# Recognizing a DUF3562 domain with a helical minibinder

A surface that mixes exposed hydrophobic side chains with charged ones poses a double problem: a partner must cover the nonpolar groups while compensating the polar groups it deprives of water. The target here, a DUF3562 domain-containing protein from Mycobacteriales, presents such a surface on its helices and an adjoining loop. The binder is a helical protein of 94 residues.

Target sequence: MAEQTVLAEVERRLIQEFPGVTLADVDAAVRKAHARFDASPIRDFVPLFVEKHARSHLAQHHMATSA

Starting binder: SKEVRKVFEEAQKEMKKLKVSRKDVKNLFDDLEKKMNESPYHDAYKEPFELAKKLLQAVAKGDRKKLEELSKGISPKRLRDILLQLIDEIAASQ

Here is the predicted structure of the unmutated complex.
């Protein structure tokens, strides 16, 4: 419930952080990172970890505008 | 309890295997705290976040008594799941 709402906010923050990256690429990075936790029994930190992994992916494979 | 001791020892072994240091633990939680405070939902994360931080810090310090105190009311299975998830995430960040 709250997890999906927070993930939407994660996506919005990443779009702002990487303005040179398309919405589709940000969404793909978030979905890829989220899939890592599909089987995880502990859900409390999933959005925080998803943001961390997606940011790392975007920075590695796309230009970061804030770095 | 005996189950908590085994979880503690398993978590320490995993930290050693994956080369996760006390500094790595601190760095992860510092970063996550910043991101949590930027979230409009940070109040919902606050209690689970602080508990997870204290649990893993106790493991990293070798403080089994502290882990036992902090884990009262947490099943050994849930405790194991929390610790191993956190250790894996720190290792993935290296």

All structures and binding effects described here are model predictions, and experiments might show something different. Each mutant is compared with its parent, the best design up to that point.

## P48K+I90A

Swapped into the starting design, P48K+I90A boosts predicted binding. In binder helix 3, Pro48 rests against target Asp44 and Phe45, whereas lysine forms a salt bridge with Asp44. Binder position 90, in helix 5, makes no lasting contact as either residue. The ion pair is a plausible cause, although neither mutation is tested alone. This mutant becomes the parent.

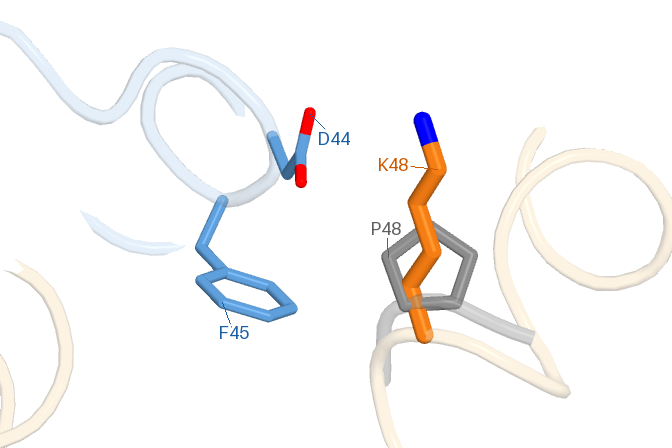
P48K beside target Asp44 and Phe45, with the old side chain gray, the new one orange and target residues blue. Each close-up shows one of several predicted models, with close polar atoms joined by dashes; the text goes by what most predictions agree on, which may be fewer bonds.

## E38K

The E38K mutant is predicted to be a looser binder than the parent, which is retained. Glu38, in binder helix 2, shares a backbone hydrogen bond with target Arg13, while lysine finds no stable partner. A positive charge may be less comfortable near that arginine, at least in this parent.

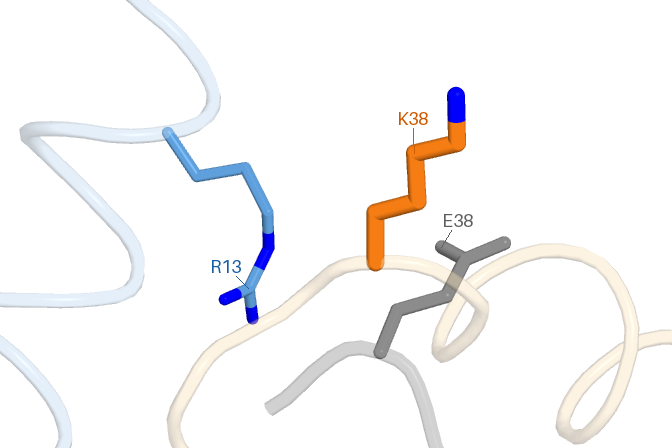
E38K with target Arg13.

## E89I

For computed binding, E89I is severely detrimental. Glu89, in binder helix 5, pairs with target Arg36, hydrogen-bonds to target His53 and lies against target Phe37 and Phe49. With isoleucine, the complex cannot be modelled reliably. A hydrocarbon could suit the rings, but presumably cannot make up for the missing carboxylate.

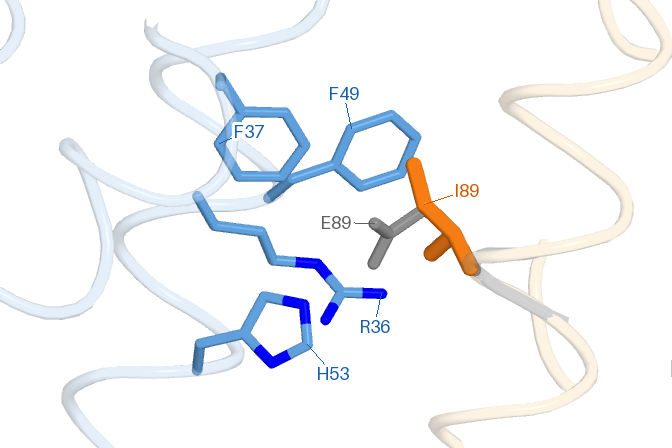
E89I, laid onto the parent's pose, with target Arg36, Phe37, Phe49 and His53.

## E89D

Incorporating E89D is expected to reduce affinity sharply. Aspartate keeps the charge of binder Glu89, yet again no dependable binding geometry emerges. Being one methylene shorter, it probably cannot reach target Arg36 and His53 in the same way.

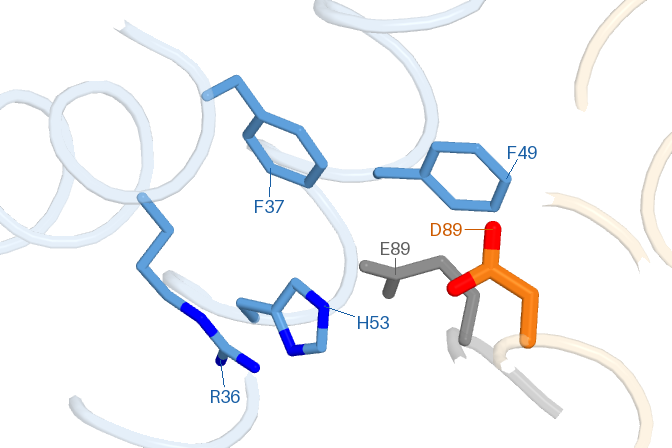
E89D with target Arg36, Phe37, Phe49 and His53.

## Q85S

Introduced into the parent, Q85S greatly impairs predicted binding. Gln85, a turn from Glu89 in binder helix 5, hydrogen-bonds to target Ser40 and the backbone of target Ile42, and touches target Ile42 and Phe49. The serine mutant cannot be placed with confidence. Serine is polar too, but seems too short to span the gap.

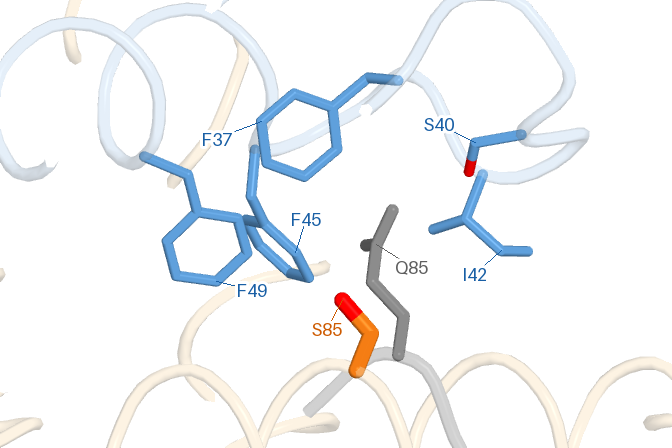
Q85S among target Phe37, Ser40, Ile42, Phe45 and Phe49.

## P40K

With P40K under evaluation, the modelled binder is about as tight as the parent. Pro40, in a binder loop, leans on target Glu9, whereas lysine only grazes target Arg13. Elsewhere, binder Leu86 gains contact with target Phe49. The proline contact appears dispensable, but the mutation is not kept.

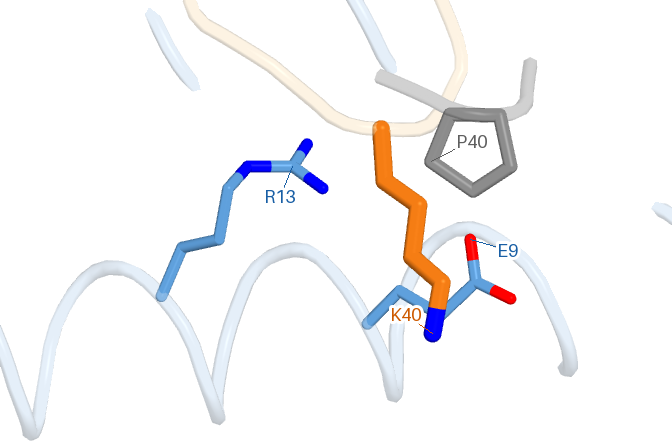
P40K with target Glu9 and Arg13.

## A52Q

For predicted binding, A52Q is strongly beneficial. Ala52, in binder helix 3, touches target Phe45. Glutamine preserves that contact and adds a hydrogen bond to target Asp44, so the gain likely comes from serving a ring and a neighboring carboxylate with one side chain.

The surroundings also adjust: binder Leu32 and Tyr45 now meet target Phe45, while binder Asp31 loses its salt bridge to target Lys52. This mutant becomes the parent.

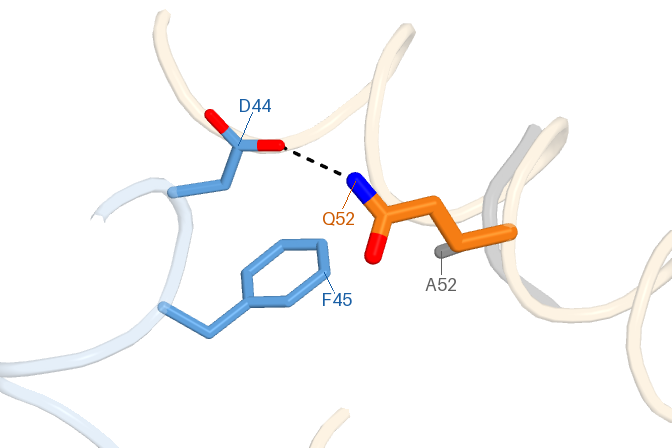
A52Q with target Asp44 and Phe45.

## E69K

Incorporating E69K is not expected to alter affinity appreciably. Neither glutamate nor lysine at this position in binder helix 4 has a persistent target contact, which fits the indifference to charge reversal. The parent stays.

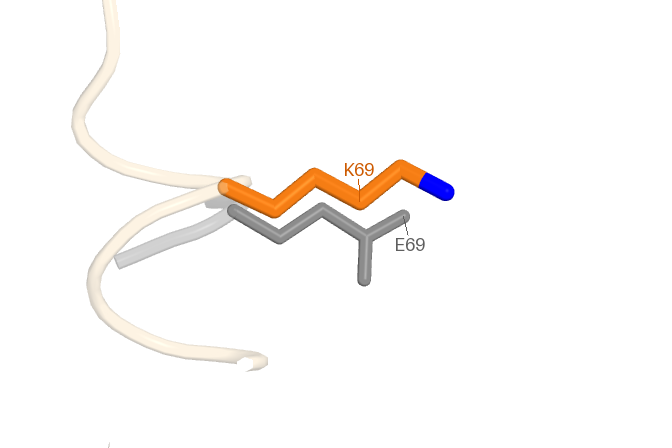
E69K, with no target residue close enough to draw.

## R78N+Q85M

Swapped into the parent, R78N+Q85M severely impairs computed binding. Both positions lie in binder helix 5. Arg78 covers target Ile42 and pairs with target Asp44, whereas asparagine merely brushes Ile42. Binder Met85 fits against target Phe37, Ile42 and Phe49 but lacks glutamine's hydrogen bond to the target backbone. Either polar loss could be responsible, and the added nonpolar contact does not appear to compensate.

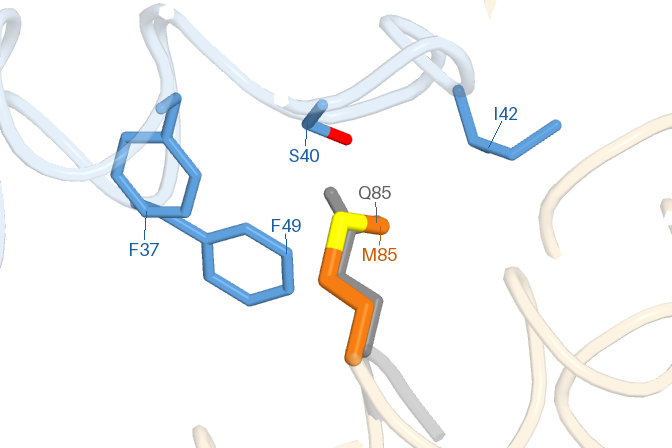
Q85M with target Phe37, Ser40, Ile42 and Phe49.

## K35I

The K35I mutant is predicted to be a tighter binder than the parent. Lys35, in binder helix 2, holds a positive charge near target Arg55. Isoleucine instead nestles against target Leu48, Glu51 and Lys52, a reminder that charged residues also offer aliphatic surface.

Nearby, binder Asp31 recovers its salt bridge to target Lys52, and binder Met36 its contact with target Leu48. Relief of repulsion and better packing probably both contribute. The mutation is carried forward.

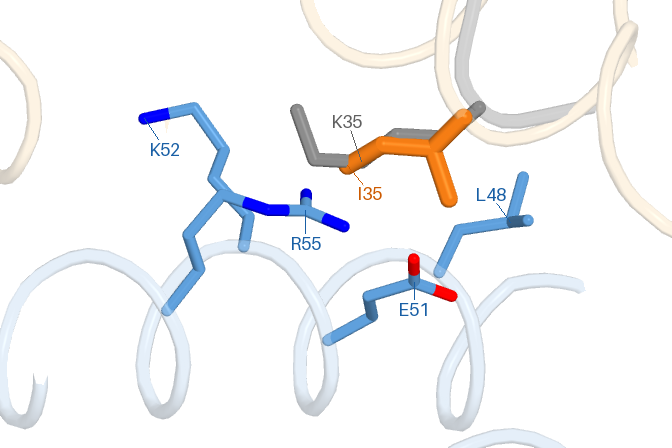
K35I with target Leu48, Glu51, Lys52 and Arg55.

## L32F

For modelled binding, L32F is highly detrimental. Leu32, in binder helix 2, sits against target Leu48 and Phe49. Phenylalanine retains Phe49 but trades Leu48 for target Lys52, and binder Met36 also loses its hold on Leu48. Both side chains are hydrophobic, so the likely difficulty is shape: a broad, rigid ring fits poorly where a branched chain sits well.

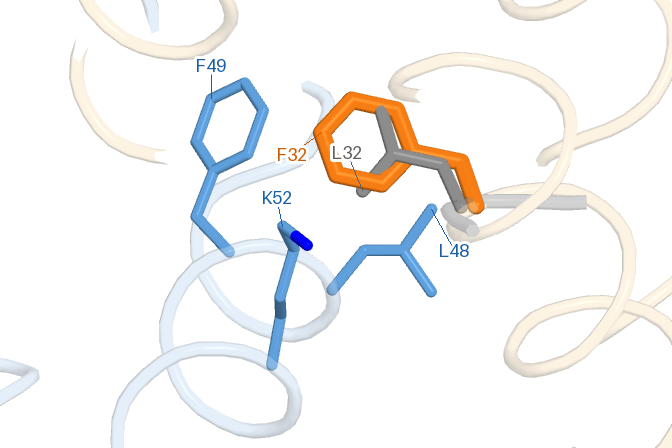
L32F with target Leu48, Phe49 and Lys52.

## D81G

Incorporating D81G leaves predicted affinity about the same. Asp81, in binder helix 5, touches target Pro41 and Ile42. Glycine scarcely reaches Ile42, and binder Arg78 loses contact with that residue too. These contacts apparently contribute little, and the parent is unchanged.

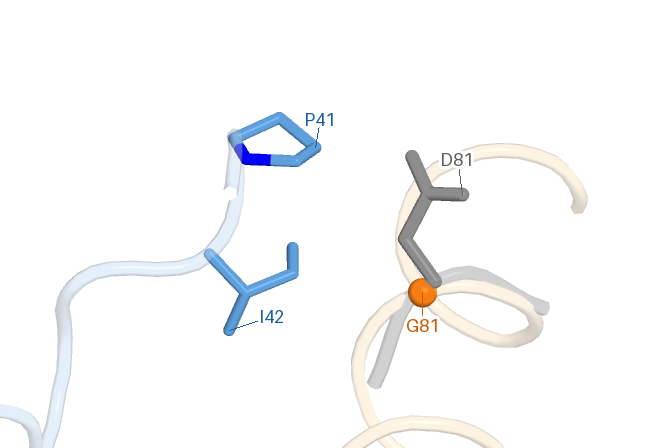
D81G with target Pro41 and Ile42.

## Y45P

Placed in the parent, Y45P does not noticeably alter computed binding. Tyr45, in binder helix 3, lies against target Phe45 and Leu48, while proline only skims Phe45. New contacts may offset the loss: binder Ser39 hydrogen-bonds to target Glu51, and binder Tyr41 meets target Val10 and Arg13. The mutation is not adopted.

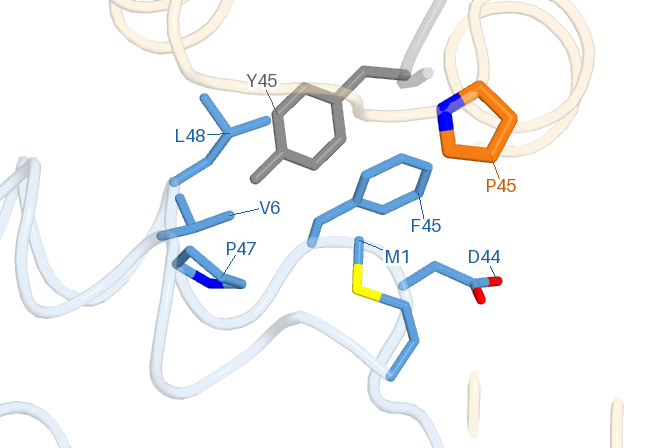
Y45P with target residues including Asp44, Phe45, Pro47 and Leu48.

## I35V+D81T

With I35V+D81T, the resulting binder is predicted to be looser than the parent. Binder Val35 keeps target Leu48 and Glu51 but no longer reaches target Lys52, whose salt bridge to binder Asp31 also disappears. Binder Thr81 touches target Pro41 and Ile42, as aspartate does. Since position 81 tolerates glycine, the smaller valine is the likelier cause, though it is not tested separately.

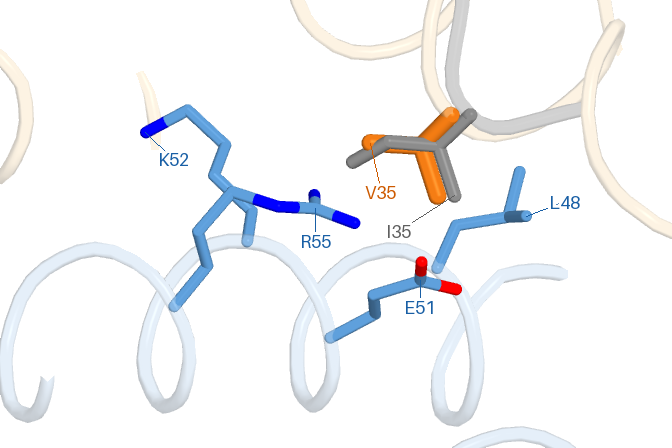
I35V with target Leu48, Glu51, Lys52 and Arg55.

## E38K in the current parent

For predicted binding, E38K is roughly neutral in a parent that now carries Gln52 and Ile35. The backbone hydrogen bond between binder Glu38 and target Arg13 again disappears, leaving only a glancing contact. The local contacts do not explain the difference from the earlier result, though an improved interface may absorb the loss more easily. Glu38 stays.

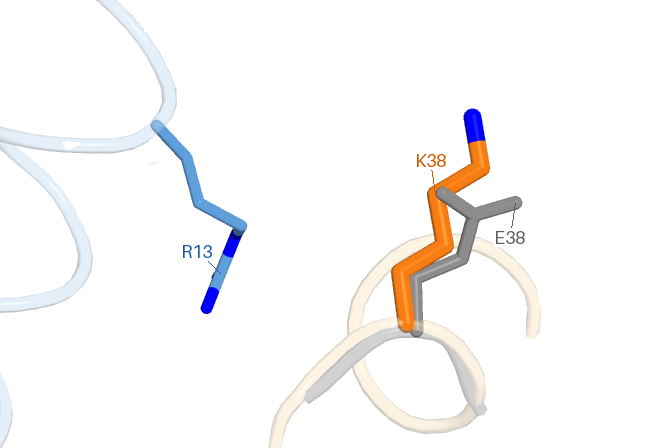
E38K beside target Arg13.

## Y41F+E69K

Incorporating Y41F+E69K is expected to leave affinity much as it is. In the binder loop, Tyr41 contacts target Met1, Val6 and Glu9, and phenylalanine retains the latter two. Binder position 69 again has no regular partner. The tyrosine hydroxyl seems unnecessary, and neither mutation is kept.

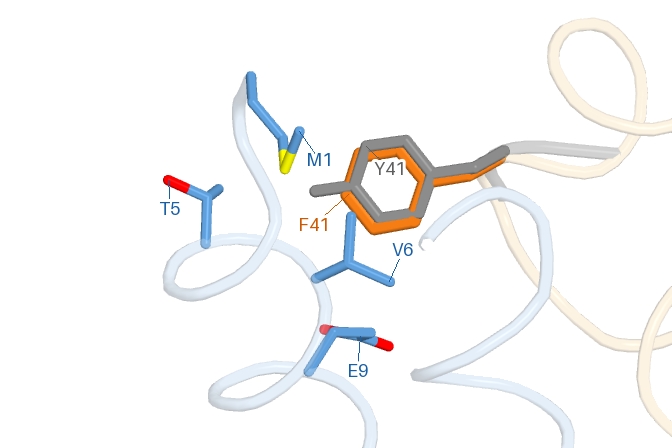
Y41F with target Met1, Thr5, Val6 and Glu9.

## Y45Q+Q85W

Swapped into the parent, Y45Q+Q85W greatly impairs modelled binding. Binder Gln45 gives up most of tyrosine's contact with target Phe45 and Leu48. Binder Trp85 lies against target Phe37, Ile42 and Phe49 but forfeits the hydrogen bond to the Ile42 backbone. The tolerance of proline at binder position 45 points toward Q85W as the cause, without isolating it.

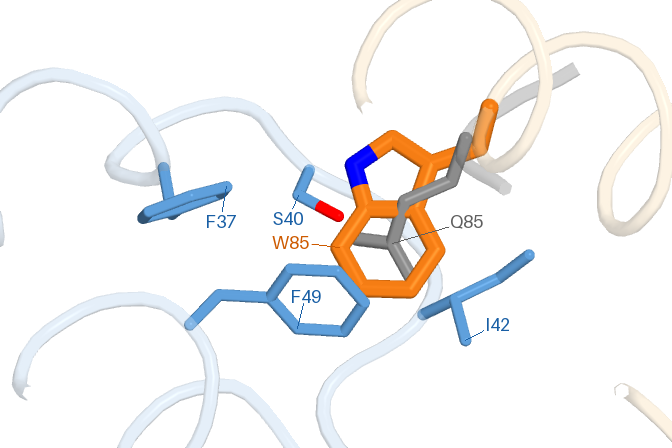
Q85W with target Phe37, Ser40, Ile42 and Phe49.

## I82M

The I82M mutant is computed to bind about as tightly as the parent. In binder helix 5, isoleucine and methionine both rest on target Ile42, suggesting that this contact accepts more than one nonpolar shape. Isoleucine is retained.

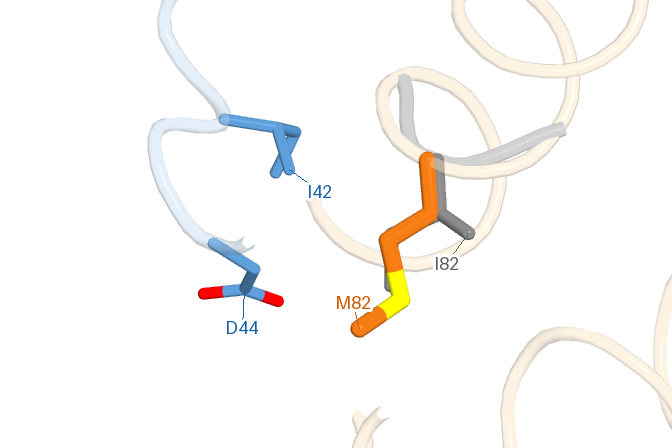
I82M with target Ile42 and Asp44.

## Y41D+L55I

For predicted binding, Y41D+L55I is essentially neutral. Aspartate in the binder loop abandons tyrosine's contacts with target Met1, Val6 and Glu9. Position 55, in binder helix 3, has no sustained target contact before or after. The target's N-terminal region thus appears to be a minor part of the site, and the parent stands.

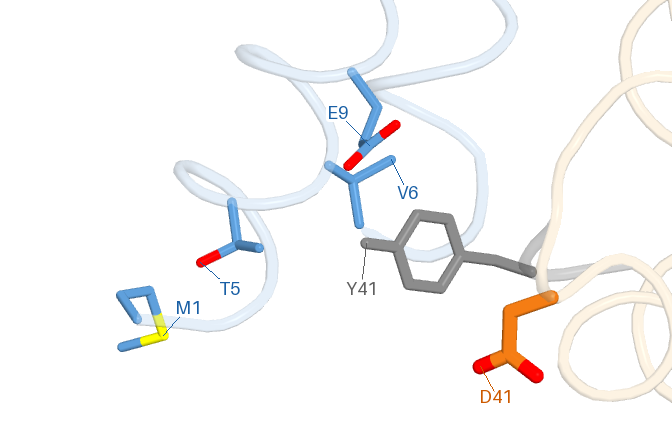
Y41D with target Met1, Thr5, Val6 and Glu9.

## P48K+I90A+A52Q+K35I

The best design overall combines these mutations. It is predicted to bind far better than the starting design, and its interface is modelled with confidence.

Final binder: SKEVRKVFEEAQKEMKKLKVSRKDVKNLFDDLEKIMNESPYHDAYKEKFELQKKLLQAVAKGDRKKLEELSKGISPKRLRDILLQLIDEAAASQ

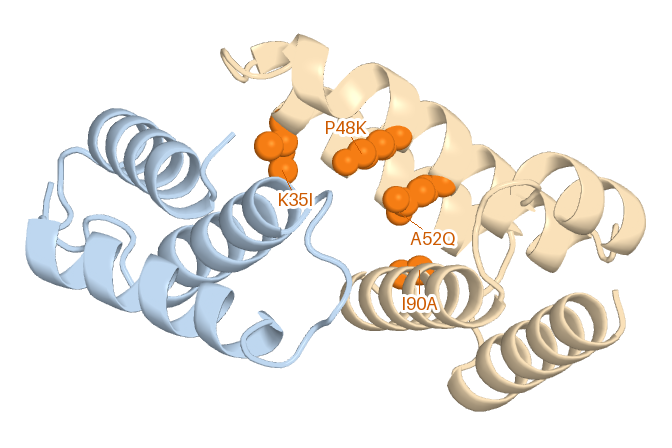
The final complex, with the target pale blue, the binder pale orange and the side chains that differ from the start as orange spheres.

## What this target asks of a binder

The predictions favor polar side chains long enough to lie across hydrophobic surface and still reach a partner. Binder Glu89 does this over target Phe37 and Phe49, engaging target Arg36 and His53. Binder Gln85 both touches target Ile42 and bonds to its backbone, and binder Gln52 links target Phe45 with Asp44. Binder Lys48 and Arg78 supply positive charge around the same aspartate, although their individual contributions are not isolated.

Along binder helix 2, the preference is for well-fitted aliphatic groups: Leu32 against target Leu48 and Phe49, and Ile35 against target Leu48, Glu51 and Lys52. Binder positions 40, 41, 45, 69, 81 and 82 each accept substitution with little computed effect.

The predictions argue against shortening or removing the acid at binder position 89, placing phenylalanine at 32, or leaving a positive charge at 35. Lysine at 38 offers no advantage and can be costly. Every mutant lacking binder Gln85 is predicted to bind far worse, which suggests that extra hydrophobic bulk is a poor substitute for a well-placed hydrogen bond at this site.